# Mutating a minibinder against an ExsB family transcriptional regulator

The target is an ExsB family transcriptional regulator from Coriobacteriia.

Target sequence: MQFDLDKNIRYGLAYSGGVDSCYLLAELLREGYDVKAYTILDDLQITRDTDDSVTIAKMLGAEQEIIPINIWDGHEDLRANPWDRCYHCKSMVFGTILEHMRADGRTVLLDGTNASDREDRRPGFRAIHELGVRSPLREAGLTKDQVRENSAKLGLPTANKPSYACYGAYFDRGEAITPESLKKTVDKFMASHPDAADRVRTDGNIDPSPAEAAALAREKA

Starting binder sequence: GPDGTPEENAERLARELAEAKEAYEAERKAVFKRIAKRGQKYDLDVVEEYLRGRLARRANALIRKYQ

The predicted pose of the binder on its target:
């Protein structure tokens, strides 16, 4: 038992589909914790990670909820792209997840922050602290390298997946995030990271991604 | 874009596709070996789908690089 967690607590996991959150989900399920994965779908999320989140949750037999957020309706603090954008982004993400998980009767939110993240002075850590989010990987002293090594030992196909920041990280500080500037940034990102592309256009049409399809299915339910 | 002749670019593409396939096969073998060793109850069809998707995305990127 490497995590200081309680089997009688019903957890929510902020689950992005990155290496850390996939490992944490797999390990919590393997150790018999009651956890549900919550994935935010907004225009700043790298499509590769959100699509991987659906695939890996299915692989693990994990319960997952996709929660769409429209960042173009409000969220001016985030879209101004201040020096502390990550605080605003994590506050939005964790606040939204907390609302959904509480409606599910889940009382403690976990995230995938690991011990290699320098949390003490980073804006995202402030949101973690203010909202009472627990970070089991960091609490257990697991570094990024250890997370990848342990992922490989569990047979997770994500062990060697590239780590990406959200699209917001690819803007200059203070550059406003608009639909137009984001489109340019995504195009530039995909040119630099062709392995992150998740679809081949054959006729100019694009089917919904796995994450988009899951979000649409939930709306109809 | 690539700056080789068409023949040089075709040869480079073939080599890089072979390297990507070799890396995929090695990773696939290691993943399934660990799943079996640990008795993991993963959905194996989904594991296969994930790994195949990575190879497909790499292959498509390589094809575009040499267009």
């Amino acid at each position: 038992m490497q995590f200081d967690l309680d089997k009688n607590i019903r957890y929510g996991l902020a689950y992005s589909g990155g290496v850390d959150s996939c490992y944490l989900l797999a390990e919590l399920l393997r150790e018999g914790y009651d956890v549900k994965a919550y994935t935010i779908l907004d225009d700043l999320q790298i499509t590769r990670d959100t699509d991987d989140s659906v695939t890996i949750a299915k692989m693990l037999g994990a319960e997952q909820e996709i929660i769409p957020i429209n960042i173009w309706d409000g969220h001016e603090d985030l879209r101004a792209n201040p020096w502390d954008r990550c605080y605003h982004c994590k506050s939005m993400v964790f606040g939204t997840i907390l609302e959904h998980m509480r409606a599910d009767g889940r009382t403690v939110l976990l995230d995938g922050t690991n011990a290699s993240d320098r949390e003490d002075r980073r804006p995202g850590f402030r949101a973690i602290h203010e909202l009472g989010v627990r970070s089991p990987l960091r609490e257990a002293g697991l570094t990024k390298d250890q997370v990848r090594e342990n992922s490989a030992k569990l047979g997770l196909p994500t062990a060697n997946k590239p780590s990406y920041a959200c699209y917001g990280a690819y803007f200059d500080r203070g550059e406003a995030i608009t639909p137009e500037s984001l489109k340019k940034t995504v195009d530039k990102f995909m040119a630099s990271h062709p392995d992150a592309a998740d679809r081949v256009r054959t006729d100019g049409n694009i089917d919904p991604s796995p994450a988009e399809a899951a979000a649409l299915a939930r709306e109809k339910a | 874009g690539p700056d080789g002749t068409p023949e040089e670019n075709a040869e480079r593409l073939a080599r890089e596709l072979a390297e990507a396939k070799e890396a995929y096969e090695a990773e696939r073998k290691a993943v399934f070996k660990r799943i079996a060793k640990r008795g993991q109850k993963y959905d194996l069809d989904v594991v296969e789908e994930y790994l195949r998707g990575r190879l497909a995305r790499r292959a498509n990127a390589l094809i575009r690089k040499y267009q």

All structures and outcomes here are computed predictions, untested by experiment.

## Tyr42Asn

Q: Would Tyr42Asn bind any differently from its parent, the starting design?

A: Yes, it is predicted to bind far more weakly. In the binder's loop, Tyr42 lies against target Met59, Leu60, Leu154, Gly155 and Leu156, and hydrogen-bonds to the Leu154 backbone. The mutant cannot be placed reliably on the target, probably because small, polar asparagine cannot cover this hydrophobic patch.

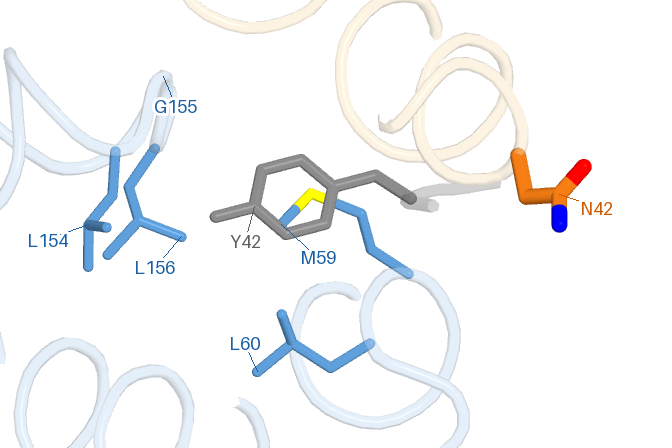
Tyr42Asn overlaid on the parent's pose, with the old side chain gray, the new one orange, and target Met59, Leu60 and Leu154 to Leu156 blue. The close-ups each come from a single predicted structure, whose polar contacts are dashed; some don't hold up in repeat predictions, and the text doesn't count them.

## Val46Glu

Q: How does Val46Glu look for binding?

A: Poor; predicted binding deteriorates sharply. Val46, in the binder's second helix, rests against target Thr55, Lys58 and Met59. Glutamate leaves the binding mode uncertain. Burying its charge may cost more than pairing with Lys58 could repay.

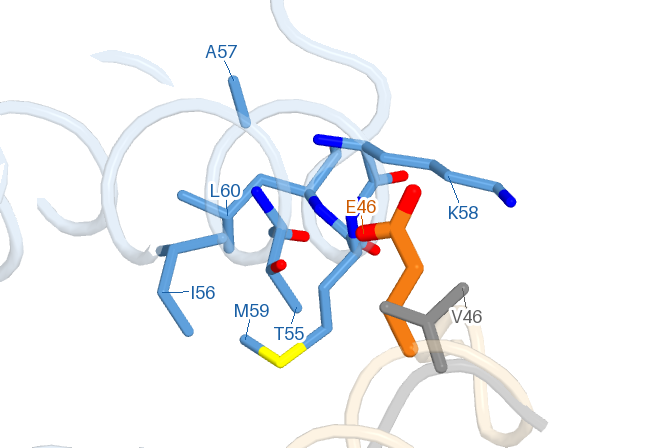
Val46Glu overlaid on the parent's pose, beside target Thr55 to Leu60.

## Arg54Asp

Q: Is Arg54Asp favourable or unfavourable for binding?

A: Favourable, according to the prediction. Arg54, in the binder's second helix, hydrogen-bonds to the backbone of target Pro157. Aspartate trades that bond for a salt bridge with target Arg48, suggesting that negative charge suits this spot better. The mutant becomes the parent.

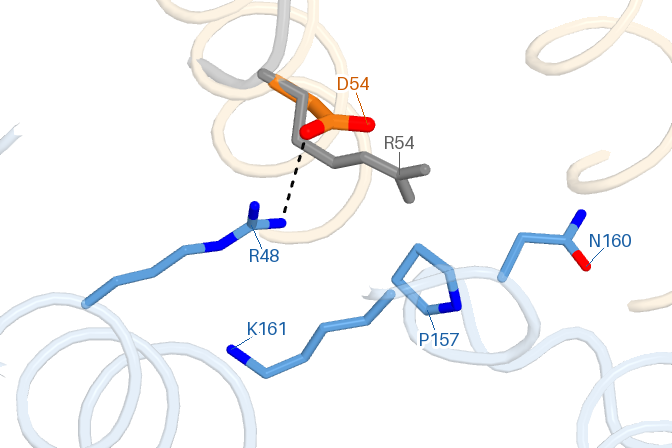
Arg54Asp with target Arg48, Pro157, Asn160 and Lys161.

## Tyr50His

Q: Does Tyr50His make the association less stable?

A: Yes, the modelled association is much less stable. From the binder's second helix, Tyr50 hydrogen-bonds to target Arg48 and contacts Asp52, Thr55, Ile56, Pro157 and Thr158. Histidine gives no dependable complex, perhaps because its smaller ring cannot span this site.

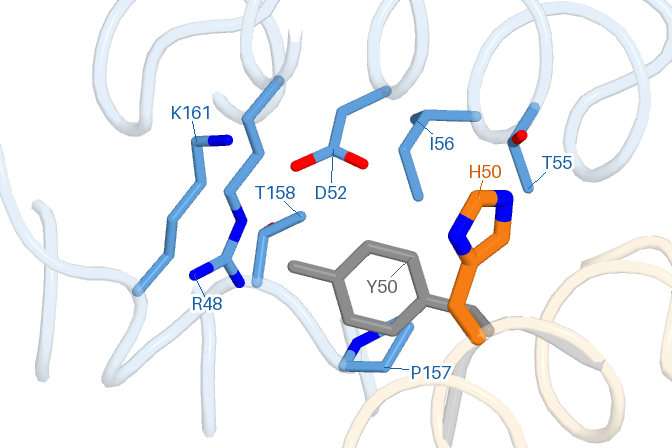
Tyr50His overlaid on the parent's pose, near target Arg48, Asp52, Ile56 and Pro157.

## Arg38Asn

Q: How is binding affected by Arg38Asn?

A: Hardly at all, as predicted here. Arg38, in the binder's first helix, sits near the similarly charged target Arg30. Asparagine removes that pairing and hydrogen-bonds to the backbone of target Lys153. Both changes look helpful, so the contacts do not explain the flat result. The parent keeps arginine.

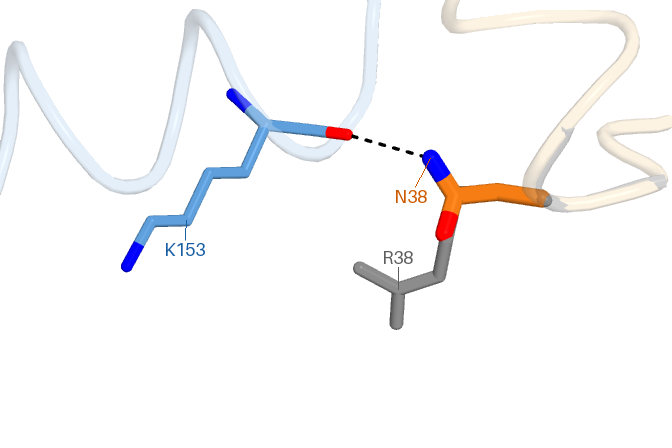
Arg38Asn beside target Lys153, with the parent overlaid on the mutant's pose.

## Val31Tyr

Q: Is Val31Tyr a neutral change for binding?

A: No, it is predicted to be highly detrimental. In this parent, Val31 of the first helix only grazes target Gly155 and Pro157. With tyrosine, the binder's placement becomes unreliable. A light contact need not mean spare room, and the ring may be too bulky.

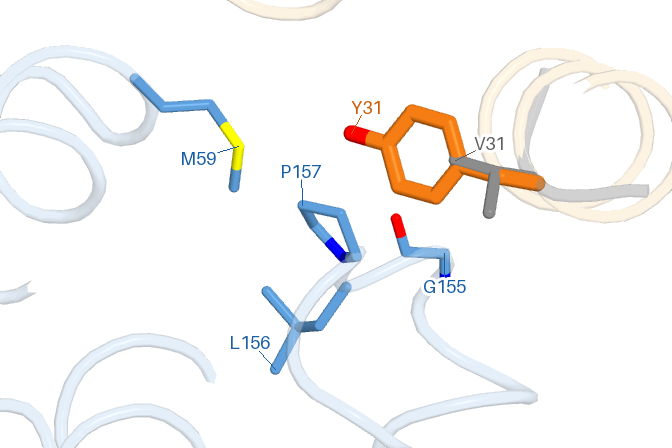
Val31Tyr overlaid on the parent's pose, with target Met59 and Gly155 to Pro157.

## Ile35His

Q: Would Ile35His change how tightly the binder holds the target?

A: Yes, a far weaker hold is expected. Ile35, in the binder's first helix, covers target Gly155, while the mutant has no trustworthy bound arrangement. Glycine leaves its backbone open to close packing, which nonpolar isoleucine probably supplies better than a polar ring.

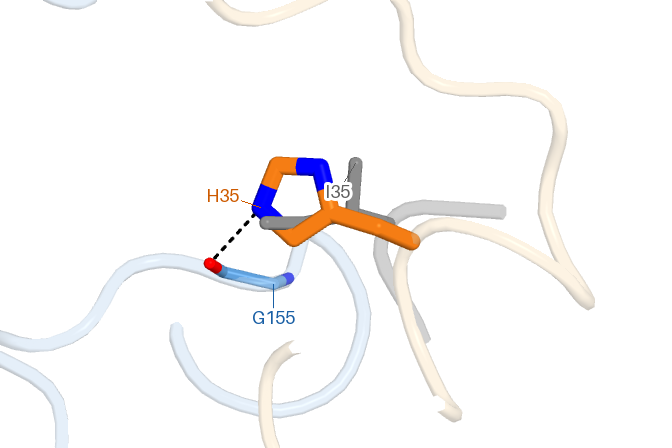
Ile35His beside target Gly155.

## Glu27His

Q: What is the outlook for binding with Glu27His?

A: Promising: computed binding improves. Glu27, in the binder's first helix, just brushes target Asn160. Histidine lies against both Pro157 and Asn160, hydrogen-bonding to Asn160 and to the Pro157 backbone. Binder Val31 also settles onto Pro157, while binder Arg34 loses its packing with target Ala152. Histidine can donate a hydrogen bond to a backbone carbonyl, as charged glutamate cannot, which may explain the gain. This mutant, which also carries Arg54Asp, becomes the parent.

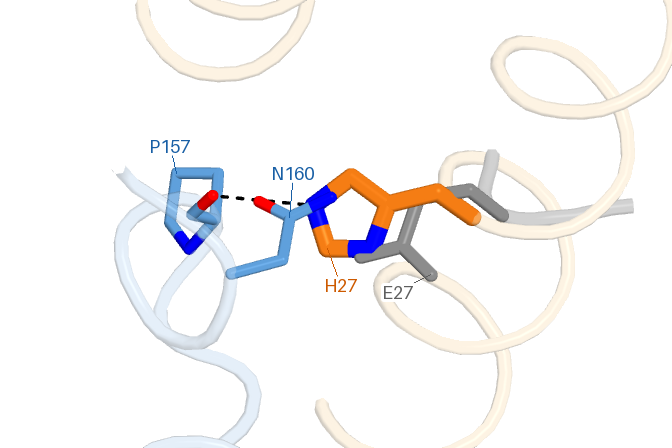
Glu27His with target Pro157 and Asn160.

## Tyr42Leu

Q: Does Tyr42Leu favour or disfavour binding?

A: It strongly disfavours predicted binding. The parent's loop Tyr42 contacts target Met59, Leu60, Gly155 and Leu156 and bonds to the Leu154 backbone. Leucine yields no convincing complex. Hydrophobicity alone seems insufficient without tyrosine's reach, ring or hydroxyl.

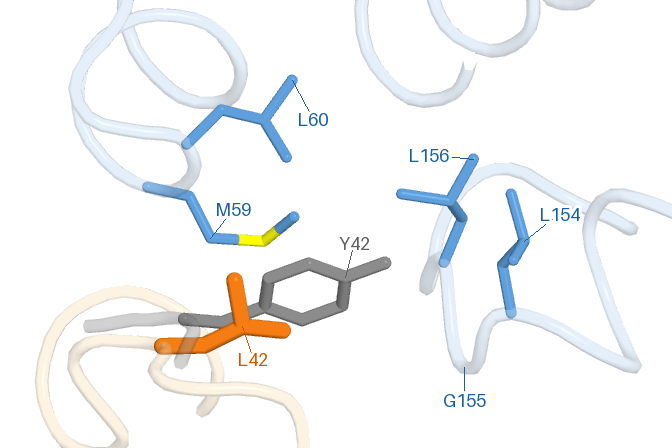
Tyr42Leu overlaid on the parent's pose, with target Met59, Leu60 and Leu154 to Leu156.

## Arg64Trp

Q: How does Arg64Trp affect binding?

A: Predicted binding scarcely moves. Arg64, late in the binder's second helix, skims target Pro194 and Ala197. Tryptophan makes fuller contact with target Pro194 and Arg199, but binder Arg57 loses a salt bridge to target Asp52. Gain and loss may cancel, and the mutation is not kept.

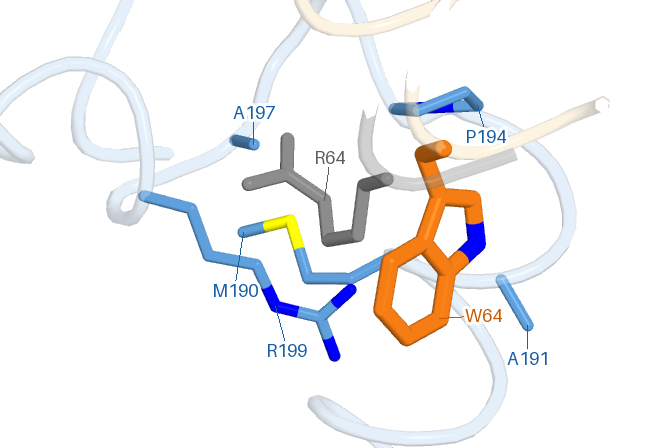
Arg64Trp near target Pro194, Ala197 and Arg199.

## Tyr42His

Q: Does Tyr42His destabilize the complex?

A: Yes, its predicted stability falls steeply. Binder Tyr42 bridges target Met59 and Leu60 and the Leu154 to Leu156 stretch, whereas histidine leaves the docking unresolved. Taken with asparagine and leucine, this suggests that the site needs tyrosine's large ring, its backbone hydrogen bond, or both.

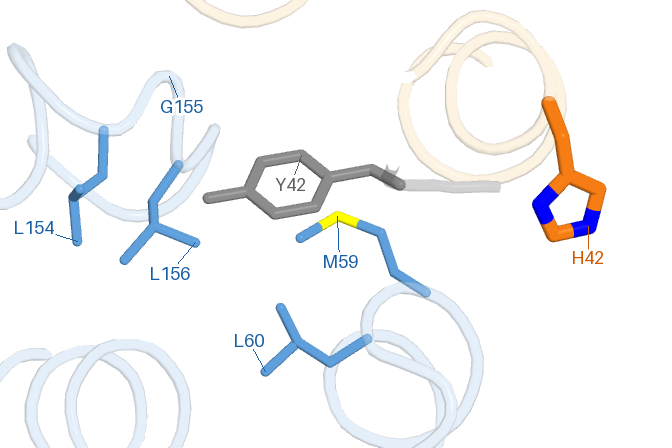
Tyr42His overlaid on the parent's pose, with target Met59, Leu60 and Leu154 to Leu156.

## Tyr50Glu

Q: Is Tyr50Glu neutral as far as binding goes?

A: No, it is expected to be very damaging. The mutation removes the binder ring lying between target Ile56 and Pro157, and no reliable complex emerges. Glutamate could in principle pair with target Arg48, but it would also approach the negative Asp52. Like histidine, it probably cannot replace tyrosine's broad packing.

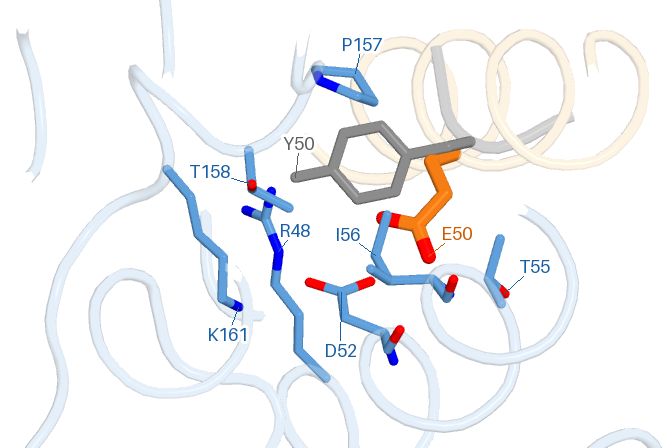
Tyr50Glu overlaid on the parent's pose, near target Arg48, Asp52, Ile56 and Pro157.

## Gln40Met

Q: Would Gln40Met bind any differently from the parent?

A: No, modelled binding is essentially the same. Gln40, in the binder's loop, touches target Leu154 and hydrogen-bonds to its backbone. Methionine keeps the contact, drops the bond and reaches target Arg30. Binder Tyr42 gains packing with Leu154, while binder Arg38 loses a hydrogen bond to the target Lys153 backbone. Added packing may offset the lost bonds. The parent stays unchanged.

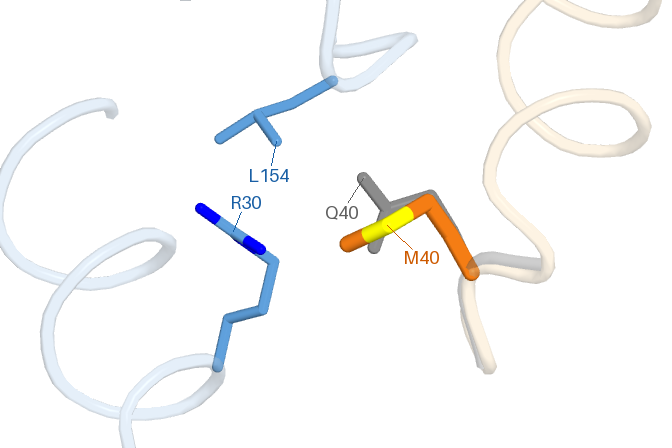
Gln40Met beside target Arg30 and Leu154, with the parent overlaid on the mutant's pose.

## Ile35Thr

Q: How does Ile35Thr look for binding?

A: Poor; computed binding is far worse. Binder Ile35 sits against target Gly155, which the smaller threonine scarcely reaches. Binder Gln40 also loses its packing and hydrogen bond with target Leu154. Together with histidine, this points to a need for a well-fitted nonpolar side chain.

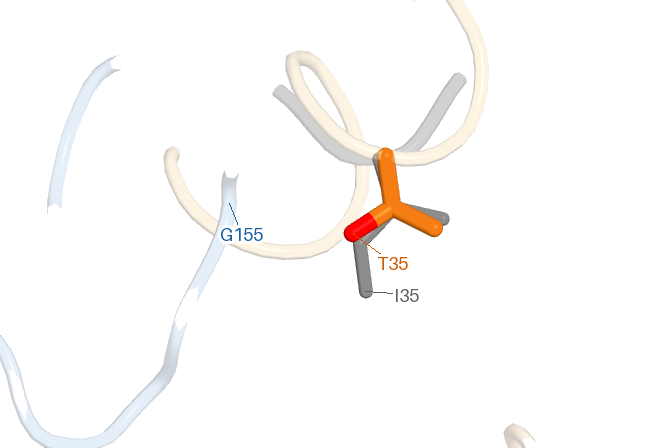
Ile35Thr beside target Gly155.

## Arg34Pro

Q: Is Arg34Pro favourable or unfavourable for binding?

A: Neither; the prediction looks neutral. Arg34, in the binder's first helix, lightly touches target Ala152, Lys153 and Gly155. Proline fits more closely against Gly155, but binder His27 loses its bond to the target Pro157 backbone, and binder Gln40 its packing with target Leu154. Proline tends to distort helices, which might account for those losses. It is not carried forward.

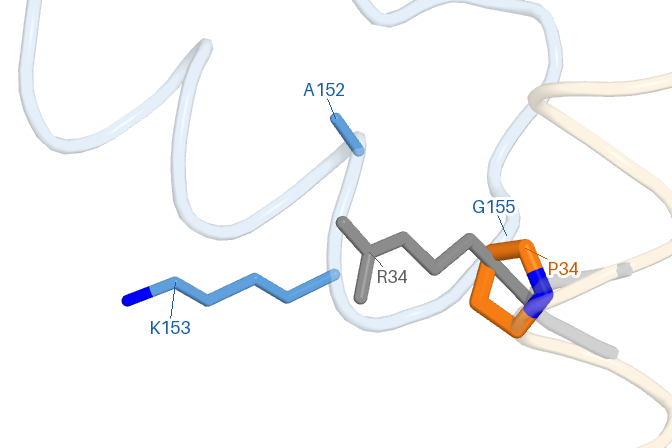
Arg34Pro with target Ala152, Lys153 and Gly155.

## Glu27His/Arg54Asp

The best design overall is Glu27His/Arg54Asp, predicted to bind far better than the start and with a confidently modelled interface.

Final binder sequence: GPDGTPEENAERLARELAEAKEAYEAHRKAVFKRIAKRGQKYDLDVVEEYLRGDLARRANALIRKYQ

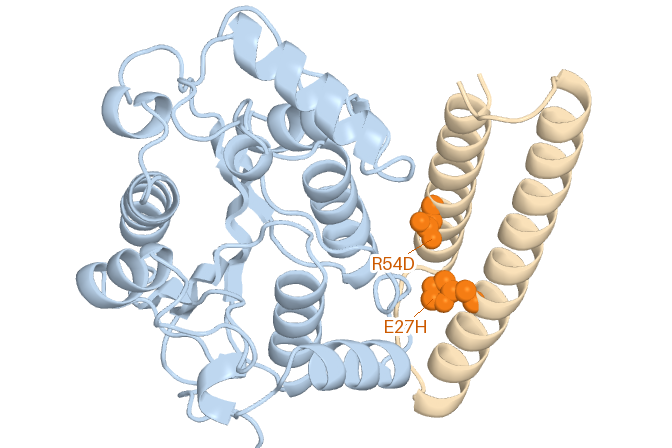
The final complex, with the target pale blue, the binder pale orange, and the Glu27His/Arg54Asp side chains as orange spheres.

Q: What does this target want from a binder?

A: The predictions favor two tyrosine anchors. Binder Tyr42 covers the patch around target Met59 and bonds to the Leu154 backbone, while binder Tyr50 spans target Ile56 and Pro157 and bonds to Arg48. Around them, branched nonpolar side chains suit binder positions 31, 35 and 46. Predicted binding also benefits from histidine at binder position 27, bonding to target Pro157 and Asn160, and aspartate at position 54, facing target Arg48.

The predictions argue against shrinking either tyrosine, or adding bulk at binder position 31, polarity at 35 or negative charge at 46. Binder positions 34, 38, 40 and 64 each tolerate the one replacement tried, but their new contacts bring no clear predicted gain.